The target is a DUF2524 domain-containing protein from an unclassified Bacillus, possibly just one domain of it.

Target sequence: MATRQSIEDYIHRCQEAIEFAQDQYNHTARQEHYNAEGYTQALQTLEDAYNEMAVLAMSANSQQRERLNRMRLQLQQVQNDLILQRY

Starting nanobody, numbered sequentially rather than by an antibody scheme: QVQLQESGGGLVQAGGSLRLSCAASGNTSNIKSMGWYRQAPGKERELVAGIYRKGLLIYADSVKGRFTISRDNAKNTVYLQMNSLKPEDTAVYYCAVRSRLSSDSDDIIEYWGQGTQVTVSS

In silico complex, binder last:
Amino acid sequence: MATRQSIEDYIHRCQEAIEFAQDQYNHTARQEHYNAEGYTQALQTLEDAYNEMAVLAMSANSQQRERLNRMRLQLQQVQNDLILQRY
Amino acid sequence: QVQLQESGGGLVQAGGSLRLSCAASGNTSNIKSMGWYRQAPGKERELVAGIYRKGLLIYADSVKGRFTISRDNAKNTVYLQMNSLKPEDTAVYYCAVRSRLSSDSDDIIEYWGQGTQVTVSS
């Protein structure tokens, strides 16, 4: 069962996963080299967060589920940005 | 703004260990992440490991299980413990810090150290 503390810890991890992925996206777009390894780790980190979100949602209350759904949408947007950058 | 000082590099035999340190000084209150990159001769700089303010850890696949990033928040210092070193780990290792311009800004500034050489002989 998800608790309020458990959900907050997850939100923080999701936020930082999204932050890391945005950093890799922006780093490539603005200037340098890179970042095949950074890109790989960004996609992996987002996938792990998405999978954890799905498990946690099984036990979340309605308010927690709404927060998780918002994070899922943001996560998917960042995933799309990274994938489209390749094309 | 933010100044970075790396230390801990050197020459080591394959299978050995080294510990890198990177101390941040100056305006450190808006740091969002600290990490390590490396650049071997003739190659591009690549991510090795990162640590985010609230605890997210990132590792390149080539170093997972061998390298550990950690942080002392009181000293604004990040460490990279490198175990089971291989000749392929030979590179200049750079500390990197990403910081917001201010607490309300979305703008990110990257700061880089001058680099420390790690050489792993067979």

All structures here, and every shift in binding up or down, are computed predictions that no measurement has confirmed.

Round 1 makes two mutations in the nanobody's CDR2, tyrosine 52 to leucine and tyrosine 59 to phenylalanine. Tyr52 lies against the target's Glu16, Glu19 and Phe20 and hydrogen bonds to its Asp23, while Tyr59 only grazes the target's Gln41. The pair is computed to be strongly unfavorable, and the starting design remains the running best. The variant has no reliable placement on the target. Tyr52 has more contact to lose, but this round alone cannot separate the mutations.

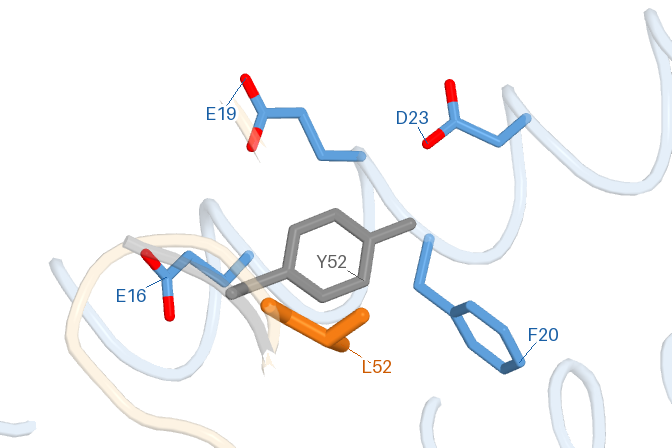
Tyrosine 52 to leucine, overlaid on the earlier pose near Glu16, Glu19, Phe20 and Asp23, with the old side chain gray, the new one orange and target residues blue. Throughout, dashed lines are the polar contacts of just the one model drawn; only those that persist from model to model count as bonds in the text.

Round 2 takes tyrosine 59 to phenylalanine by itself, removing the hydroxyl from the residue that grazes Gln41. Predicted binding is about the same, so the mutation is not kept. Phe59 brushes Gln41 just as lightly. That hydroxyl seems dispensable, which points to Leu52 as the trouble in round 1.

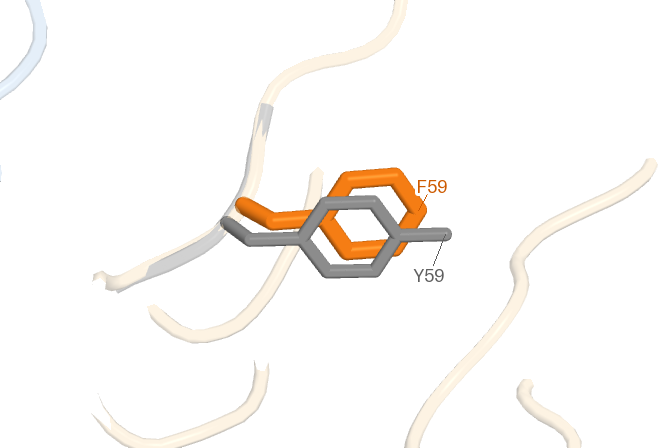
Tyrosine 59 to phenylalanine, with no target residue near enough to draw.

Round 3 combines lysine 54 to histidine with isoleucine 58 to leucine, both in CDR2. Lys54 rests on the target's His12 and Glu16, with a backbone hydrogen bond to Glu16, and Ile58 sits against the target's Phe20 and Gln41. In the prediction, this variant scores far below the running best and is dropped. Its bound position is too uncertain to read contacts from, and either mutation could be responsible.

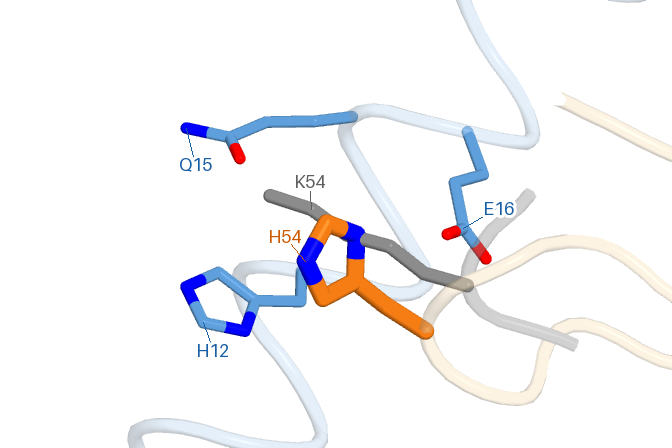
Lysine 54 to histidine beside the target's His12, Gln15 and Glu16.

Round 4 tests isoleucine 58 to leucine alone, at the contact with Phe20 and Gln41. It is predicted to impair binding severely, again with no trustworthy pose, and Ile58 stays. The two residues are isomers of similar hydrophobicity, so shape is the likely issue: isoleucine branches at the beta carbon, leucine one carbon farther out. This mutation is enough to account for round 3, leaving the effect of His54 unknown.

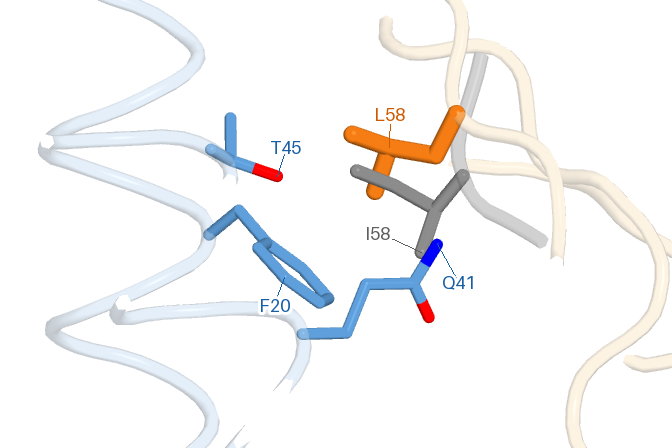
Isoleucine 58 to leucine beside the target's Phe20, Gln41 and Thr45.

Round 5 brings glycine 55 to arginine in CDR2 and arginine 100 to lysine in CDR3. The backbone of Gly55 hydrogen bonds to the target's Glu16, whereas Arg100 has no lasting contact with the target. Together they are computed to be highly unfavorable, and neither is kept. No dependable complex emerges. Glycine allows backbone angles that other residues resist, so replacing it may distort the turn around Glu16, though the mutations are not tested separately.

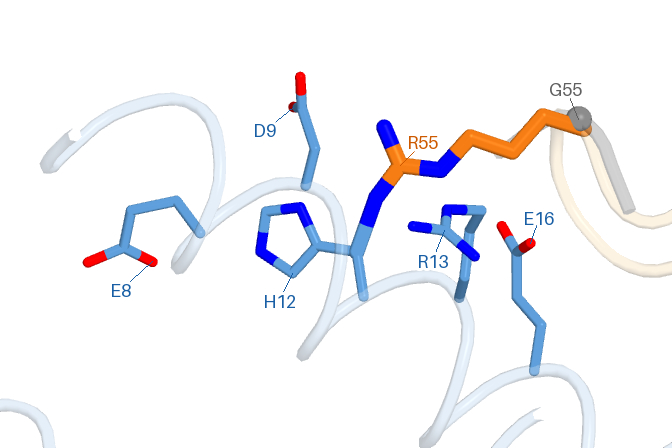
Glycine 55 to arginine with the target's Glu8, Asp9, His12, Arg13 and Glu16.

Round 6 pairs lysine 54 to arginine with isoleucine 108 to threonine. Lys54 is the residue lying on His12 and Glu16, and Ile108, in CDR3, only skims the target's Arg30. The variant scores about level with the running best, which stays as it is. Arg54 keeps the lysine's contacts and adds a hydrogen bond to His12. Thr108 makes no steady contact, and the nanobody's framework Leu47 loses touch with Gln41. Small gains and losses may cancel, or none may matter much.

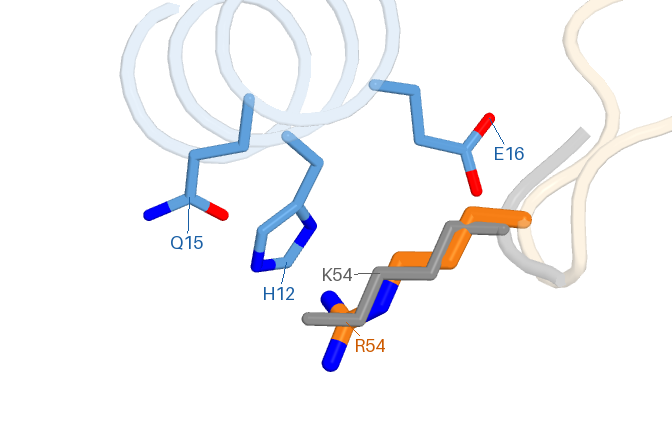
Lysine 54 to arginine near the target's His12, Gln15 and Glu16.

Round 7 isolates lysine 54 to arginine at the same His12 and Glu16 contact. The computed effect is essentially neutral, and Lys54 is retained. The new hydrogen bond to His12 appears again, while the one from the nanobody's Glu110 to the target's His27 disappears. An extra hydrogen bond need not bring a net gain, and this result suggests that Thr108 also made little difference in round 6.

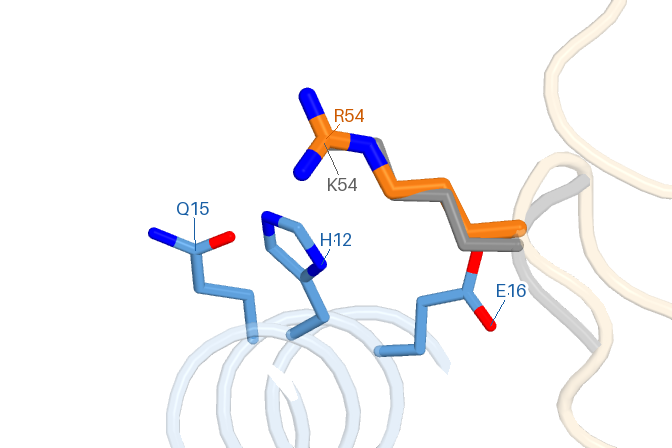
Lysine 54 to arginine as a single mutation, with the target's His12, Gln15 and Glu16.

Round 8 turns to CDR1 with lysine 32 to arginine. Lys32 leans on the target's Glu19 and forms a salt bridge with its Asp23. The mutation is predicted to improve binding, and this variant becomes the running best. Arg32 preserves both interactions and adds a hydrogen bond to the backbone of Glu19. Its broad guanidinium group can donate hydrogen bonds in more directions than lysine's amine, which probably lets it engage the acidic side chain and the helix backbone together.

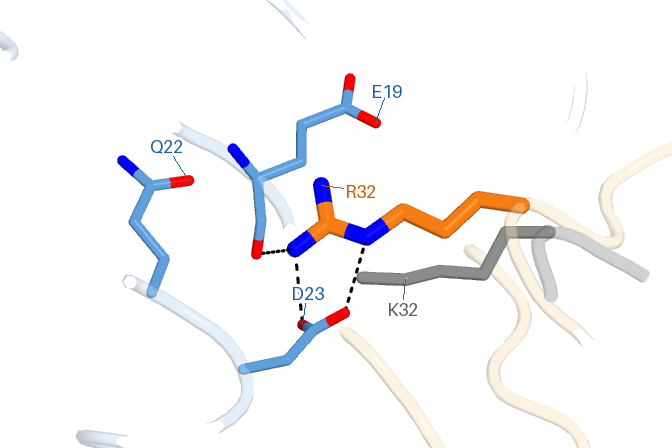
Lysine 32 to arginine beside the target's Glu19, Gln22 and Asp23.

Round 9, now with Arg32 in place, makes tyrosine 52 to leucine and isoleucine 108 to phenylalanine. Tyr52 still covers Glu16, Glu19 and Phe20 and bonds to Asp23, and Ile108 lightly touches Asp23 and Arg30. The computed result falls far below the running best, so both are discarded. The model cannot place the variant with confidence. Leu52, shared with round 1, is the likelier cause, and little can be concluded about Phe108.

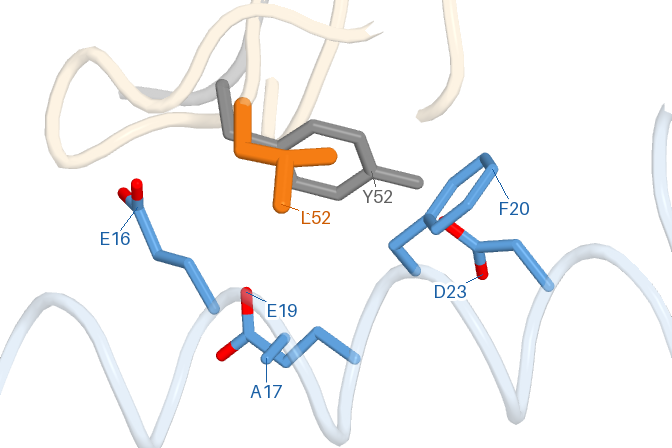
Tyrosine 52 to leucine, overlaid on the earlier pose with the target's Glu16, Ala17, Glu19, Phe20 and Asp23.

Round 10 is arginine 98 to leucine, in CDR3, where Arg98 rests against the target's Asp23. Predicted binding hardly moves, and the running best is unchanged. Leu98 makes the same kind of contact with Asp23, and elsewhere the nanobody's Glu46 comes near the target's like-charged Glu37. Despite its acidic neighbor, position 98 does not appear to need a positive charge.

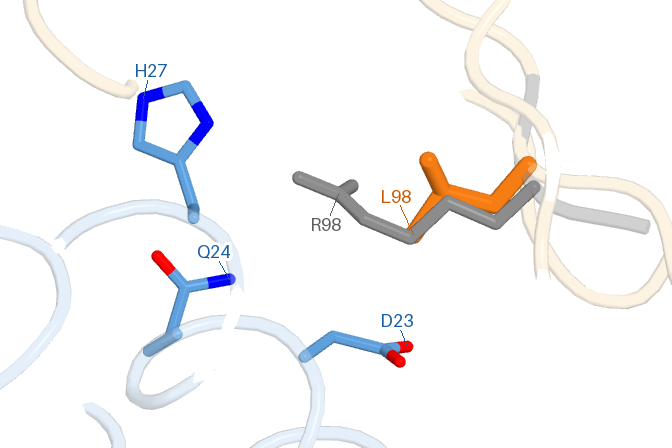
Arginine 98 to leucine near the target's Asp23, Gln24 and His27.

Round 11 applies isoleucine 58 to leucine to the Arg32 design, where Ile58 still meets Phe20 and Gln41. The mutation is computed to be very unfavorable and is left out. As before, there is no credible pose. Whatever Arg32 adds apparently cannot offset the altered shape at this separate patch.

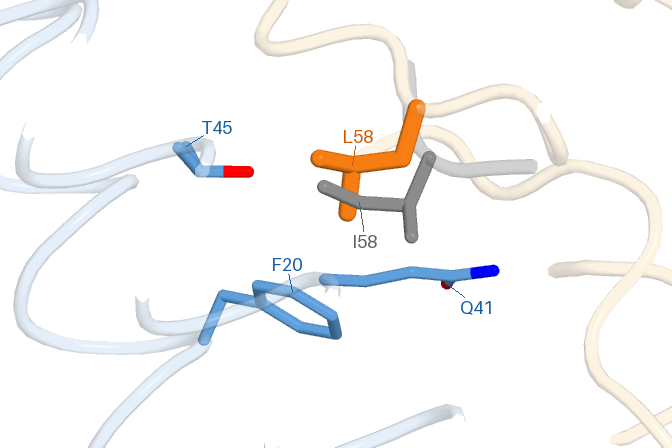
Isoleucine 58 to leucine with the target's Phe20, Gln41 and Thr45.

Round 12 combines lysine 54 to tyrosine and arginine 98 to tryptophan. The lysine lies on His12 and Glu16 with its backbone bonded to Glu16, and the arginine lies on Asp23. This pair is predicted to improve binding greatly, and both join Arg32 in the new running best.

Tyr54 keeps the lysine's contacts and gains a backbone hydrogen bond with the target's Arg13, while Trp98 reaches His27 as well as Asp23. Other nanobody residues also gain partners: Tyr37 hydrogen bonds to Gln24, Leu47 meets Glu37, and Ile58 extends to Thr45. Each new aromatic ring lies against a target histidine, and these broad surfaces may seat the whole nanobody more snugly. That would fit the neutral results for Arg54 and Leu98, which lack rings, but the credit cannot be divided between the two mutations.

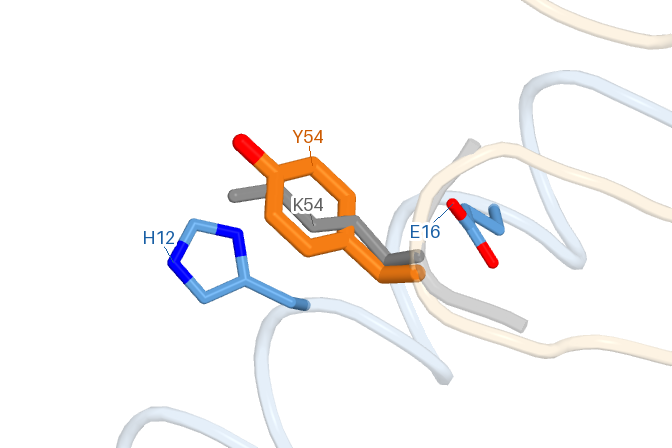
Lysine 54 to tyrosine beside the target's His12 and Glu16.

Round 13 puts isoleucine 58 to leucine into this design, in which Ile58 contacts Phe20, Gln41 and Thr45. It scores far below the running best in predicted binding and is not adopted. Once more the variant has no well-defined position on the target. The same result in three backgrounds suggests a specific need for isoleucine's shape, whether for packing or for holding the local backbone.

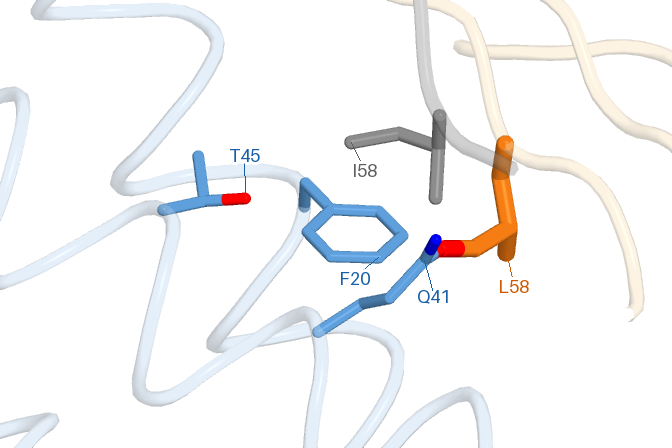
Isoleucine 58 to leucine among the target's Phe20, Gln41 and Thr45.

Round 14 is isoleucine 108 to glutamate, at the CDR3 position that just brushes Asp23 and Arg30. A large impairment of binding is predicted, so Ile108 stays. Glu108 places a negative charge close to the target's Asp23. The nanobody also loses the Gly55 backbone bond to Glu16 and the packing of Glu110 on His27. Since uncharged threonine seemed tolerated here earlier, repulsion is a likelier explanation than loss of the isoleucine. A residue that contributes little can still sit where the wrong charge is costly.

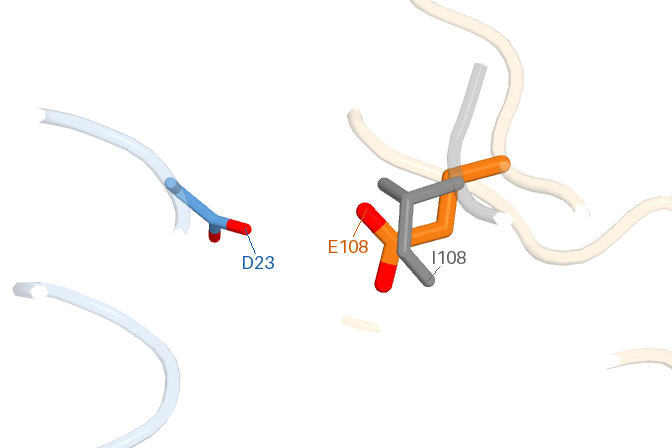
Isoleucine 108 to glutamate next to the target's Asp23.

Round 15 makes arginine 32 to isoleucine and arginine 100 to tyrosine. In the running best, Arg32 forms salt bridges with Glu19 and Asp23, lies against Glu19 and hydrogen bonds to its backbone. Arg100 has no stable target contact. The combination is computed to be strongly unfavorable and is set aside. With no reliable pose to inspect, the natural suspect is Ile32, which can supply neither charge nor side-chain hydrogen bonds. Still, Arg100 is also replaced here, as in round 5, so an indirect role for it remains possible.

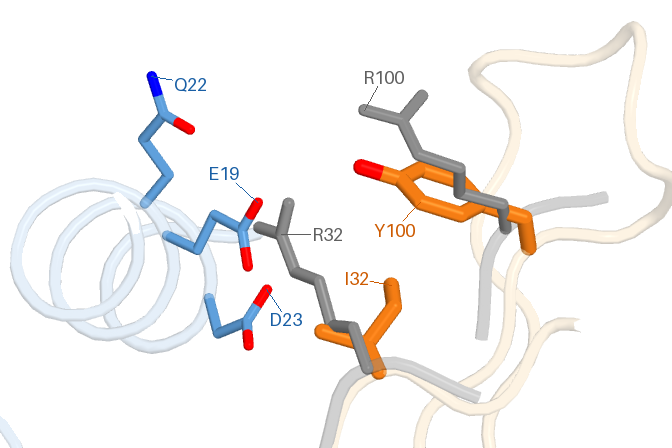
Arginine 32 to isoleucine and arginine 100 to tyrosine, with the target's Glu19, Gln22 and Asp23 drawn.

Round 16 tries tyrosine 52 to phenylalanine, keeping the ring that lies on Glu16, Glu19 and Phe20 but removing the hydroxyl that bonds to Asp23. Predicted binding drops far below that of the running best, and Tyr52 is retained. The variant cannot be docked convincingly. Because only the hydroxyl differs, its bond to Asp23 looks central, in contrast to the dispensable hydroxyl of Tyr59.

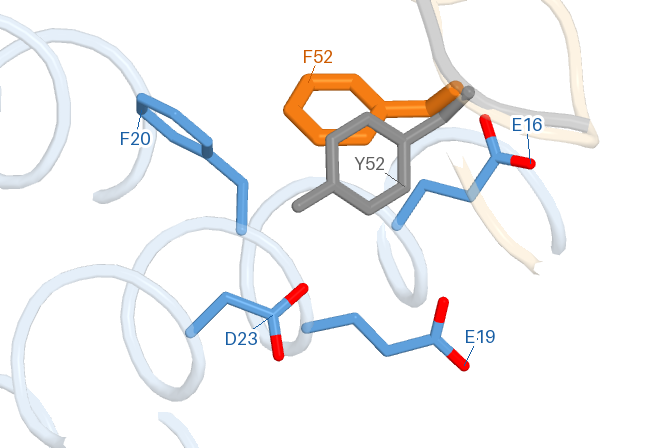
Tyrosine 52 to phenylalanine, overlaid on the earlier pose with the target's Glu16, Glu19, Phe20 and Asp23.

Round 17 makes tyrosine 52 to leucine on its own, replacing both the ring over Glu16, Glu19 and Phe20 and the hydroxyl at Asp23. This is predicted to impair binding heavily and is not kept. No reliable pose is found. Like phenylalanine, leucine cannot hydrogen bond to Asp23, and this single mutation supports the reading of rounds 1 and 9.

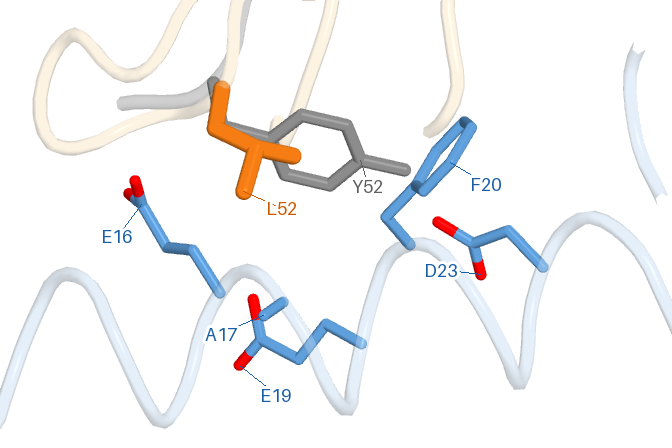
Tyrosine 52 to leucine alone, overlaid on the earlier pose with the target's Glu16, Ala17, Glu19, Phe20 and Asp23.

The best design overall is the one from round 12, carrying lysine 32 to arginine, lysine 54 to tyrosine and arginine 98 to tryptophan. It scores far above the start in predicted binding, and its interface is modelled with confidence.

Final sequence: QVQLQESGGGLVQAGGSLRLSCAASGNTSNIRSMGWYRQAPGKERELVAGIYRYGLLIYADSVKGRFTISRDNAKNTVYLQMNSLKPEDTAVYYCAVWSRLSSDSDDIIEYWGQGTQVTVSS

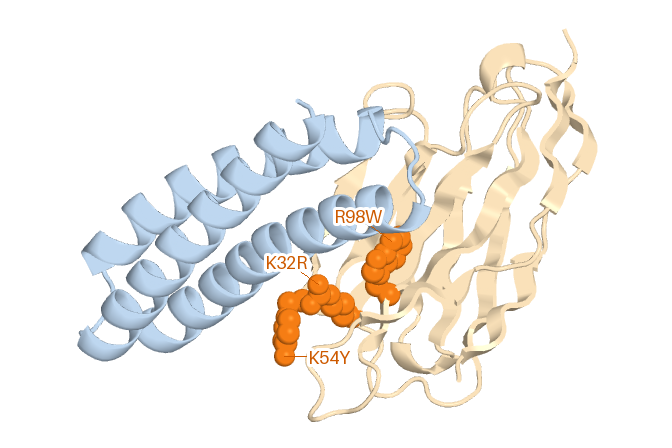
The whole final complex, with the target pale blue, the nanobody pale orange and the side chains that differ from the start as orange spheres.

What the predictions favor on this target is a binder built around the helical stretch bearing Glu16, Glu19, Phe20 and Asp23. On the nanobody, that means tyrosine at 52, with its ring on the helix and its hydroxyl on Asp23, and arginine at 32 for Glu19 and Asp23. It also means isoleucine at 58 against Phe20, Gln41 and Thr45, and a CDR2 turn from 53 to 56 whose backbone holds Glu16, probably best left with glycine at 55. Tyrosine at 54 and tryptophan at 98, next to the target's His12 and His27, are favored as a pair. Framework residues such as Tyr37, Leu47 and Asp61 extend the modelled interface to Gln24, Glu37 and Gln41, though none is mutated here.

The predictions argue against losing the hydroxyl at 52, using leucine at 58, placing an acid at 108 near Asp23 and, less certainly, making position 32 hydrophobic. Although this target surface is rich in acids, positive charge does not seem necessary at 54 or 98, where the aromatic pair is predicted to do better.